Researcher: The target is the DUF721 domain-containing protein from Fervidobacterium thailandense.

Target sequence: MLTLKNILEQLSRTNPFFGKLYALSLLKEHELQILGEHIAKHCTFTDFVDGRLVIVCDDYIWANEIRMLRRKLKRKIHEVCKLDVSEILIKVQQR

Starting minibinder: QNLAFFASILDDSDLSDAKRVESQLESIIKFLENSPEAEKYLSNFKEFLEFALKKVEHDEEYRDAKIVLRRKLRRVERKLRRLSH

Predicted structure:
Amino acid sequence: MLTLKNILEQLSRTNPFFGKLYALSLLKEHELQILGEHIAKHCTFTDFVDGRLVIVCDDYIWANEIRMLRRKLKRKIHEVCKLDVSEILIKVQQR
Amino acid sequence: QNLAFFASILDDSDLSDAKRVESQLESIIKFLENSPEAEKYLSNFKEFLEFALKKVEHDEEYRDAKIVLRRKLRRVERKLRRLSH
């Protein structure tokens, strides 16, 4: 059985553009598991570039939660996605 | 720009579902065409389509998907020729 996601995975091994894209797909797939149901309602993964994960939060309270959890999140992402996050960049976008 | 959108469109649907594959590819190509870096993104997506075609090249189960993939590849190639001007 072939899927577009399988093809993306295979290409990710040799093409950096698809490597970034595949990494982001894994992060989005496991977003709820990594963030937990409460934080995931207010924060989302938006980009992953050169080991830097960008998280957008809907207010500064949740951004502060992410800051306090940075080390735990990096560990969880490594365990779940097998990705090494060197830095978490936090942006706040209110509605 | 927001490649998280691209990543979220791709799912575990079997390529034999040619209608779903066509819908996903159309959404992706439109997203990439409208990017400030359209030439770069479409060049990479051309490689994606070529790889997918090779995977289904001799498999009758994917006959309809192969037709869709070839059509989208020709569209991407035409757009790339226009952008390279």

Modeller: All the structures and effects on binding discussed here come from computation rather than experiment.

Researcher: The first trial is Leu15→Arg. This binder loop residue lies against target Leu2, Thr3 and Leu4, with a backbone hydrogen bond to Leu2. What happens?

Modeller: Computed binding goes down sharply, and the binder has no reliable placement. Arginine probably brings a charge into a patch that needs a nonpolar partner. The starting design remains the parent, the best so far on which each trial builds.

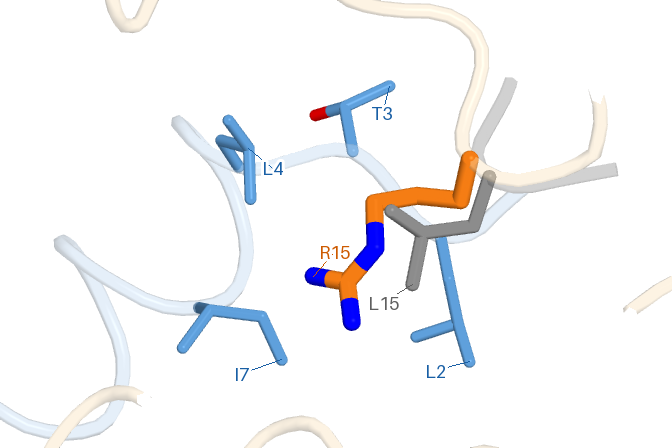
Leu15→Arg beside target Leu2, Thr3, Leu4 and Ile7, with the old side chain gray, the new one orange and the target's residues blue. Here and below, any dashes link polar atoms that lie close in one sampled model; the text counts only contacts that most of the models share.

Researcher: What about Ser8→Glu, in the binder's first helix? The serine has no consistent contact with the target.

Modeller: Predicted binding is essentially unchanged, so the parent stays. Glu8 forms a salt bridge with target Lys28, while binder Leu3 loses contact with target Lys20. An ion pair at the rim may gain little because water already satisfies both charges.

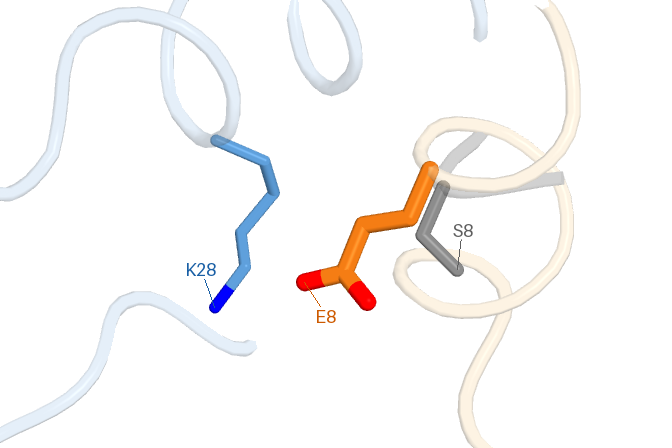
Ser8→Glu with target Lys28.

Researcher: Next is Ala7→Tyr/Asp11→Gln/Tyr41→Val/Asn44→Val. Ala7 meets target Leu24 and Ser25, and Asp11 grazes Thr3, Leu4 and Lys5. In the binder's third helix, Tyr41 rests on target Phe17, and Asn44 on Phe17 and Phe18.

Modeller: This is a poorer predicted binder. Tyr7 reaches target Ser25, Lys28 and Glu29 but leaves Leu24. Val44 keeps both phenylalanines, Val41 loses its contact, and binder Glu47 gives up a hydrogen bond to target Asn15. Thinner coverage of the hydrophobic surface could explain it, though no substitution is isolated.

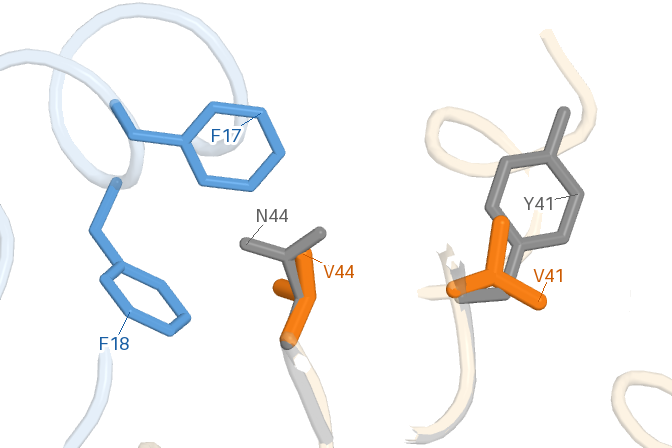
Asn44→Val and Tyr41→Val near target Phe17 and Phe18, with the old binder laid onto the new pose.

Researcher: And Leu3→Asn/Asp11→Leu/Ser13→Tyr/Phe48→Met? Leu3 touches target Phe17 and Lys20, while Asp11 and Ser13 skim the target's N-terminal stretch. Phe48, in the third helix, sits among target Leu4, Ile7, Leu8, Leu11 and Phe18.

Modeller: Computed binding goes down a long way. Met48 retains only target Leu11 and Phe18, Asn3 shifts to target Asp47, and the new loop residues still make only glancing contact. Removing the ring from that hydrophobic cluster is a plausible cause, but losing Leu3 may also matter.

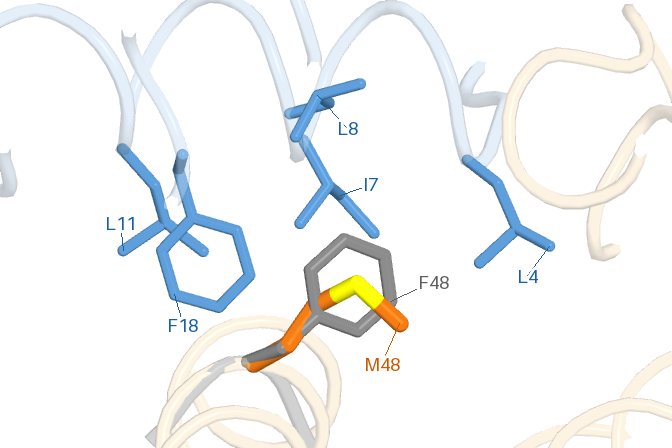
Phe48→Met among target Leu4, Ile7, Leu8, Leu11 and Phe18.

Researcher: Now Ser13→Val/Tyr41→Gln/Phe48→Tyr/Phe51→His. Ser13 brushes target Leu2, Thr3 and Leu4, Tyr41 covers Phe17, and Phe48 occupies the hydrophobic cluster. A helical turn further on, Phe51 lies against target Ile7, Gln10 and Leu11.

Modeller: Predicted binding stays about level, and the parent is kept. Val13 makes a backbone hydrogen bond with target Leu4. Tyr48 keeps the ring's contacts and also bonds to Leu4's backbone. His51 replaces binder Lys55 as the hydrogen-bond partner of target Gln10, but Gln41 lets go of Phe17. Gains and losses may be cancelling.

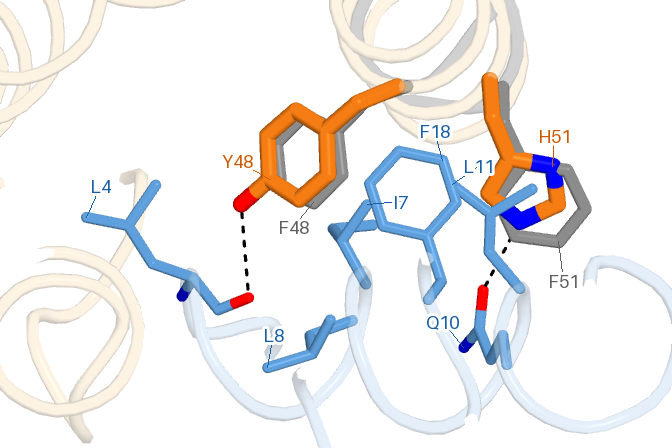
Phe48→Tyr and Phe51→His with target Leu4, Ile7, Leu8, Gln10, Leu11 and Phe18.

Researcher: What does Phe51→His do alone, where the phenyl ring meets target Ile7, Gln10 and Leu11?

Modeller: There is no appreciable change in computed binding, and it is not carried forward. Histidine keeps those neighbours and hydrogen-bonds to Gln10, while binder Lys55 again loses its own bond there. Trading one partner for another probably yields little, although a polar ring is evidently tolerated.

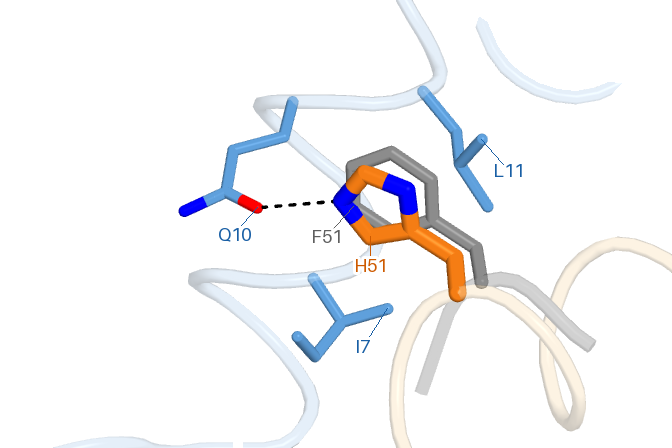
Phe51→His beside target Ile7, Gln10 and Leu11.

Researcher: Consider Leu15→Gln/Phe45→Tyr/Ala52→Ile/Tyr62→His. Leu15 lines target Leu2, Thr3 and Leu4, Phe45 just reaches Phe18, and Ala52 touches Ile7. Tyr62, in a binder loop, rests on target Leu2 and hydrogen-bonds to its backbone.

Modeller: The variant is a far poorer predicted binder, with no trustworthy pose from which to read contacts. A polar residue at 15 echoes the arginine result, but crowding at 52 or the other substitutions could contribute.

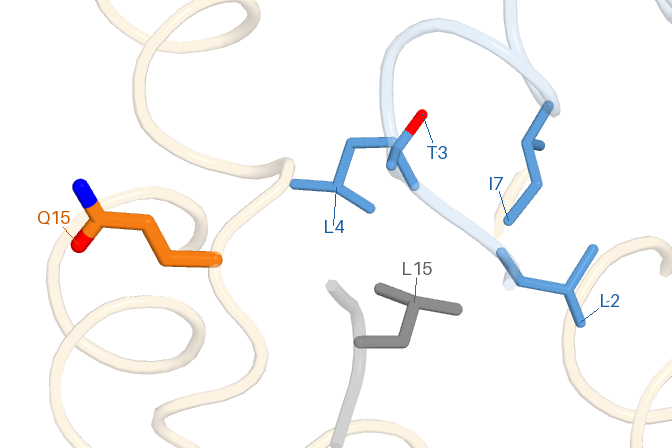
Leu15→Gln near target Leu2, Thr3, Leu4 and Ile7, with the variant overlaid on the parent's pose.

Researcher: How about Phe48→Tyr alone? The phenylalanine contacts target Leu4, Ile7, Leu8, Leu11 and Phe18.

Modeller: Computed binding goes up, and this becomes the parent. The ring keeps all those contacts while its hydroxyl hydrogen-bonds to the backbone of target Leu4. Binder Phe6 also gains contact with target Phe17. Tyrosine seems to suit a hydrophobic pocket with a backbone polar group at its edge. Its companions in the earlier combination apparently offset that benefit.

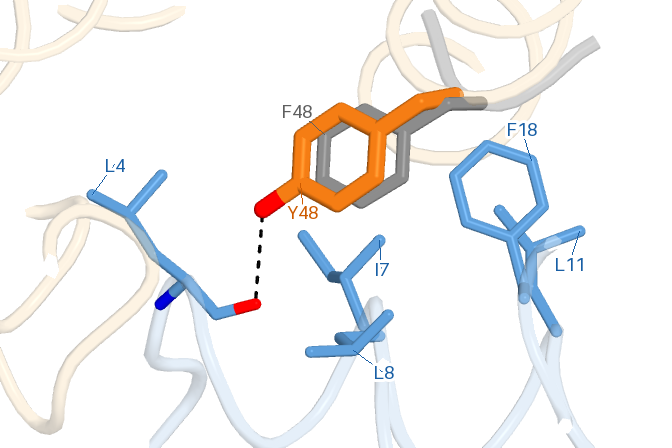
Phe48→Tyr among target Leu4, Ile7, Leu8, Leu11 and Phe18.

Researcher: Then comes Phe6→Val/Asp11→Asn/Tyr48→Arg/Tyr62→His. In this parent, Phe6 touches target Phe17 and Leu21, and Asp11 makes a backbone hydrogen bond with Lys5. Tyr48 fills the pocket, and Tyr62 holds target Leu2.

Modeller: Predicted binding falls steeply, and no dependable complex emerges. Burying arginine among leucines and a phenylalanine would be costly, which makes position 48 a likely culprit, though it is not separated from the rest.

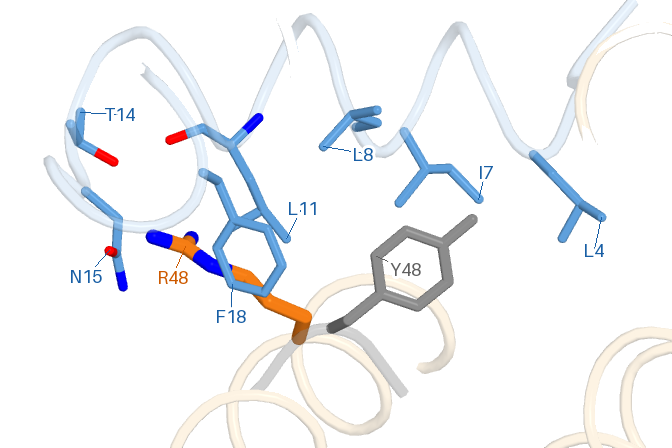
Tyr48→Arg overlaid on the parent's pose, with target Leu4, Ile7, Leu8, Leu11, Thr14, Asn15 and Phe18.

Researcher: What of Glu47→Asn, in the third helix? The glutamate hydrogen-bonds to target Asn15.

Modeller: Computed binding holds roughly steady, so the parent stands. Asn47 loses the bond and only brushes target Leu11 and Asn15. That hydrogen bond appears to contribute little, perhaps because water can replace it.

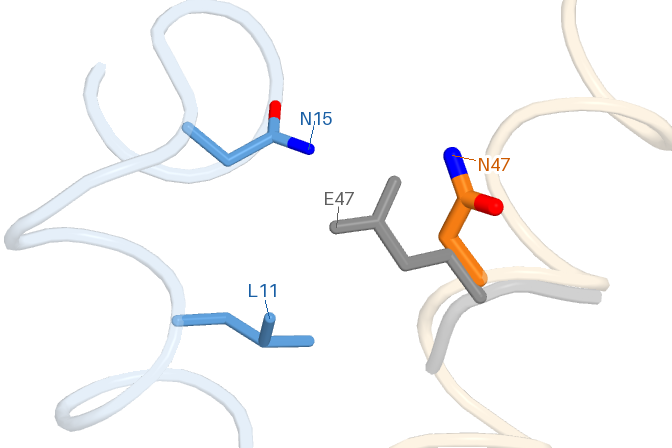
Glu47→Asn near target Leu11 and Asn15.

Researcher: And Tyr62→Val? The tyrosine lies against target Leu2 and bonds to its backbone.

Modeller: That gives a poorer predicted binder. Val62 makes no lasting target contact, and binder Leu15 loses touch with target Thr3. Valine is shorter and has no hydroxyl, so it probably leaves the target's N-terminal stretch less well held.

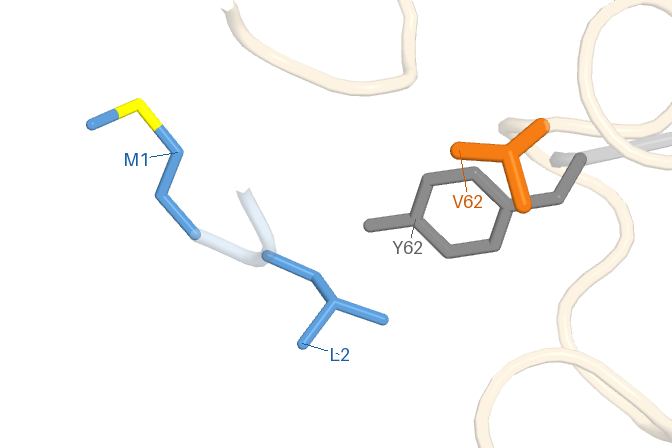
Tyr62→Val near target Met1 and Leu2.

Researcher: Next, Ala7→Val/Leu15→His/Glu47→Thr/Tyr62→Ile. Here Ala7 faces target Leu21, Leu24 and Ser25, and Leu15 spans Leu2, Thr3, Leu4 and Ile7. Glu47 bonds to target Asn15, and Tyr62 to Leu2.

Modeller: Computed binding goes down heavily, leaving the pose uncertain. Positions 15 and 62 both hold target Leu2, and each has proved sensitive alone, so changing them together may release that end. Valine could also crowd position 7.

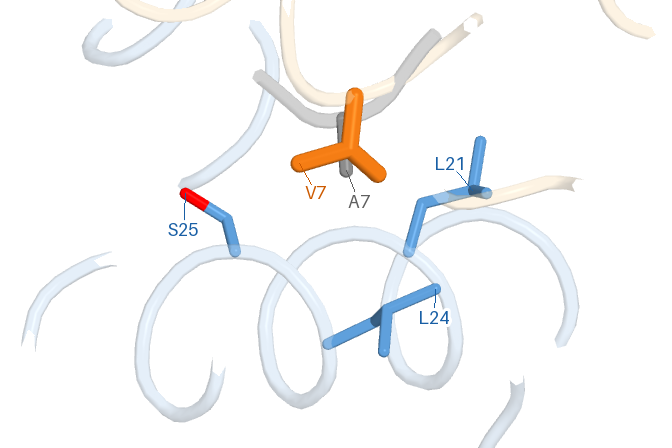
Ala7→Val with target Leu21, Leu24 and Ser25.

Researcher: Now Phe6→Val/Leu15→Phe/Phe51→Tyr/Arg82→Lys. Phe6 touches target Phe17 and Leu21, Leu15 lines the N-terminal stretch, and Phe51 meets Ile7, Gln10 and Leu11. Arg82, in the binder's fourth helix, has no regular target contact.

Modeller: This is a better predicted binder, and the whole set passes into the new parent. Phe15 keeps leucine's neighbours and backbone bond. Tyr51 keeps its packing and takes over the hydrogen bond to target Gln10 from binder Lys55. Val6 touches only Leu21, and Lys82 stays clear of the target. Binder Asn44 gains a hydrogen bond to target Asn15, and Glu47 now contacts target Leu11. The larger side chains at 15 and 51 may fit more snugly, but the credit cannot be divided.

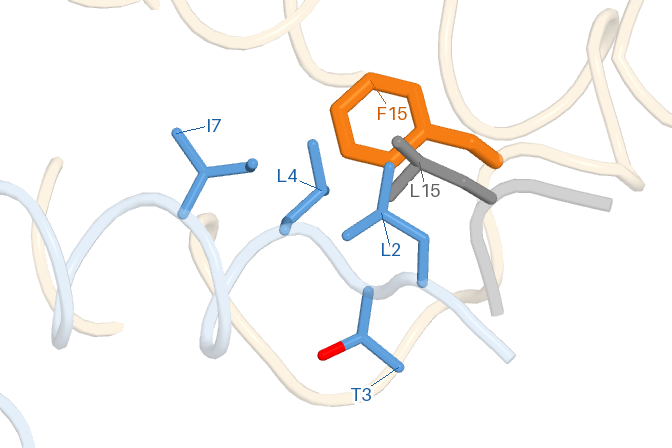
Leu15→Phe against target Leu2, Thr3, Leu4 and Ile7.

Researcher: What follows from Asn2→Ala/Phe15→Leu/Asn44→Asp/Lys55→Val? Asn2 touches target Thr46, and Phe15 covers Leu2, Thr3, Leu4 and Ile7. Asn44 bonds to target Asn15 beside Phe17 and Phe18, while Lys55 rests on Ile7.

Modeller: Computed binding goes down. Leu15 keeps the same partners and Val55 adds target Leu2, but Ala2 loses Thr46 and Asp44 retains only Phe17. A charge beside the aromatic rings may be unfavorable. With these other changes present, the result does not establish that phenylalanine beats leucine at 15.

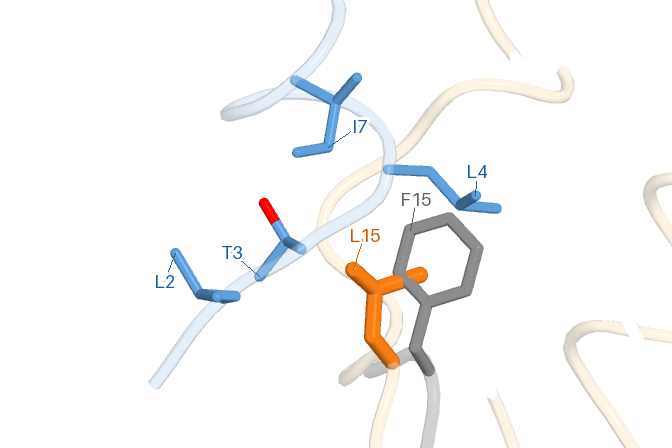
Phe15→Leu against target Leu2, Thr3, Leu4 and Ile7.

Researcher: Take Ala7→Glu/Ser8→Ala/Asp12→Glu/Asp14→Ser. Ala7 sits against target Leu21, Leu24 and Ser25, and Ser8 grazes Lys28. In the binder loop, Asp12 skims target Thr3 and Lys5, and Asp14 touches Met1.

Modeller: The result is a much poorer predicted binder. Glu12 gains a salt bridge to target Lys5, and Ser14 keeps Met1. However, Glu7 and Ala8 have no stable contacts, binder Ala4 loses target Lys28 and Thr46, and binder Leu10 loses target Leu8. A long, charged side chain at 7 plausibly displaces the first helix, outweighing the new ion pair.

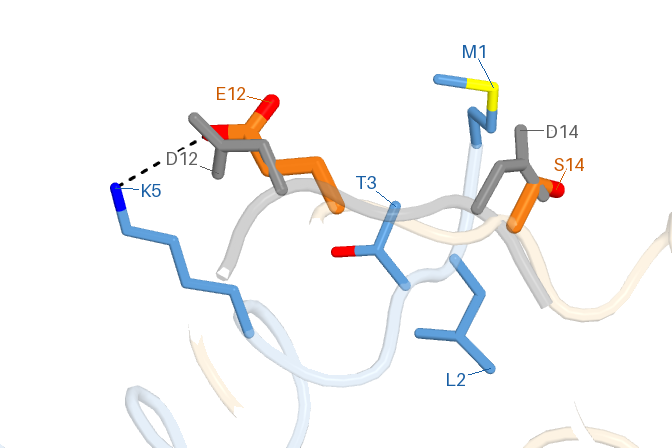
Asp14→Ser and Asp12→Glu with target Met1, Leu2, Thr3 and Lys5.

Researcher: How about Asp11→Glu/Glu47→Asn/Tyr48→Glu/Ala52→Ser? Asp11 pairs with the backbone of target Lys5, and Glu47 meets Leu11 and Asn15. Tyr48 fills the pocket, bonded to target Leu4, and Ala52 touches Ile7.

Modeller: Predicted binding drops greatly, with no convincing placement. Glu47→Asn made little difference alone in an earlier parent, so suspicion falls mainly on burying a carboxylate at 48. Serine next to target Ile7 may add to the cost.

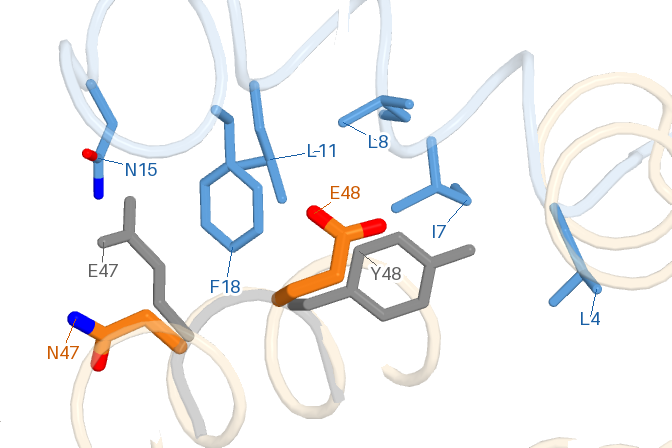
Tyr48→Glu and Glu47→Asn overlaid on the parent's pose, with target Leu4, Ile7, Leu8, Leu11, Asn15 and Phe18.

Researcher: And Val6→Glu/Phe45→Met/Tyr48→Trp/Lys55→Leu? Val6 contacts target Leu21, Phe45 brushes Phe18, Tyr48 occupies the pocket, and Lys55 lies on Ile7.

Modeller: Computed binding goes down by a wide margin, and the pose is unresolved. Tryptophan may be too bulky for the pocket and lacks tyrosine's hydroxyl. Glutamate against target Leu21 is another possible cause.

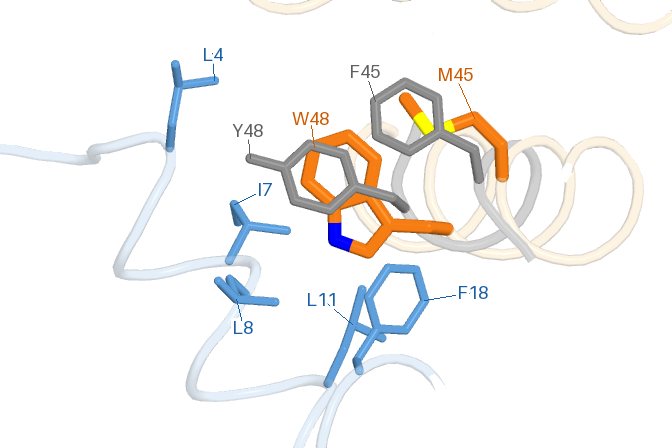
Tyr48→Trp and Phe45→Met overlaid on the parent's pose, with target Leu4, Ile7, Leu8, Leu11 and Phe18.

Researcher: Which design comes out best overall?

Modeller: The one carrying Phe6→Val/Leu15→Phe/Phe48→Tyr/Phe51→Tyr/Arg82→Lys. It is a better predicted binder than the start, and its interface is modelled with confidence.

Its sequence: QNLAFVASILDDSDFSDAKRVESQLESIIKFLENSPEAEKYLSNFKEYLEYALKKVEHDEEYRDAKIVLRRKLRRVERKLRKLSH

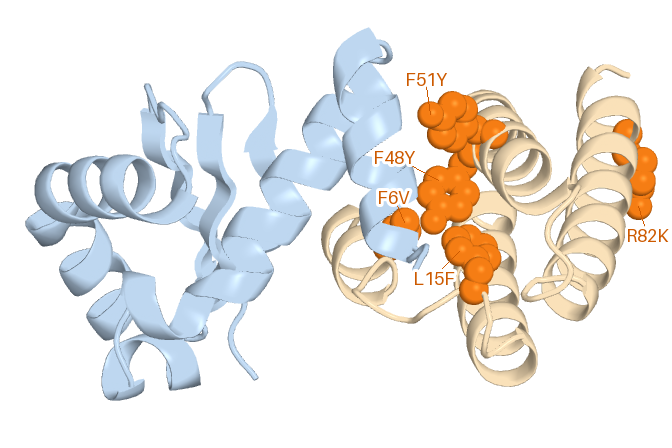
The whole final complex, target pale blue and binder pale orange, with side chains that differ from the start as orange spheres.

Researcher: What does this target want from a binder?

Modeller: The predictions favor covering its hydrophobic helical surface while hydrogen-bonding to its N-terminal backbone. Tyrosine at binder position 48 has the clearest support, packing against target Ile7, Leu8, Leu11 and Phe18 and bonding to Leu4. Position 51 accepts a ring, with tyrosine in the best design reaching target Gln10.

Along the target's N-terminal stretch, they favor leucine or phenylalanine at binder position 15 and tyrosine at 62, with backbone bonds from binder residues 11, 13 and 15. More tentatively, they favor a small alanine at 7, a nonpolar residue at 6, and Tyr41 and Asn44 beside target Phe17.

The things to avoid are charge at 15, a short side chain at 62 and, judging from combined substitutions, charge at 6, 7 or 48, or methionine or tryptophan at 48. Added salt bridges at the rim show no predicted benefit, so the fit of the hydrophobic contacts comes first.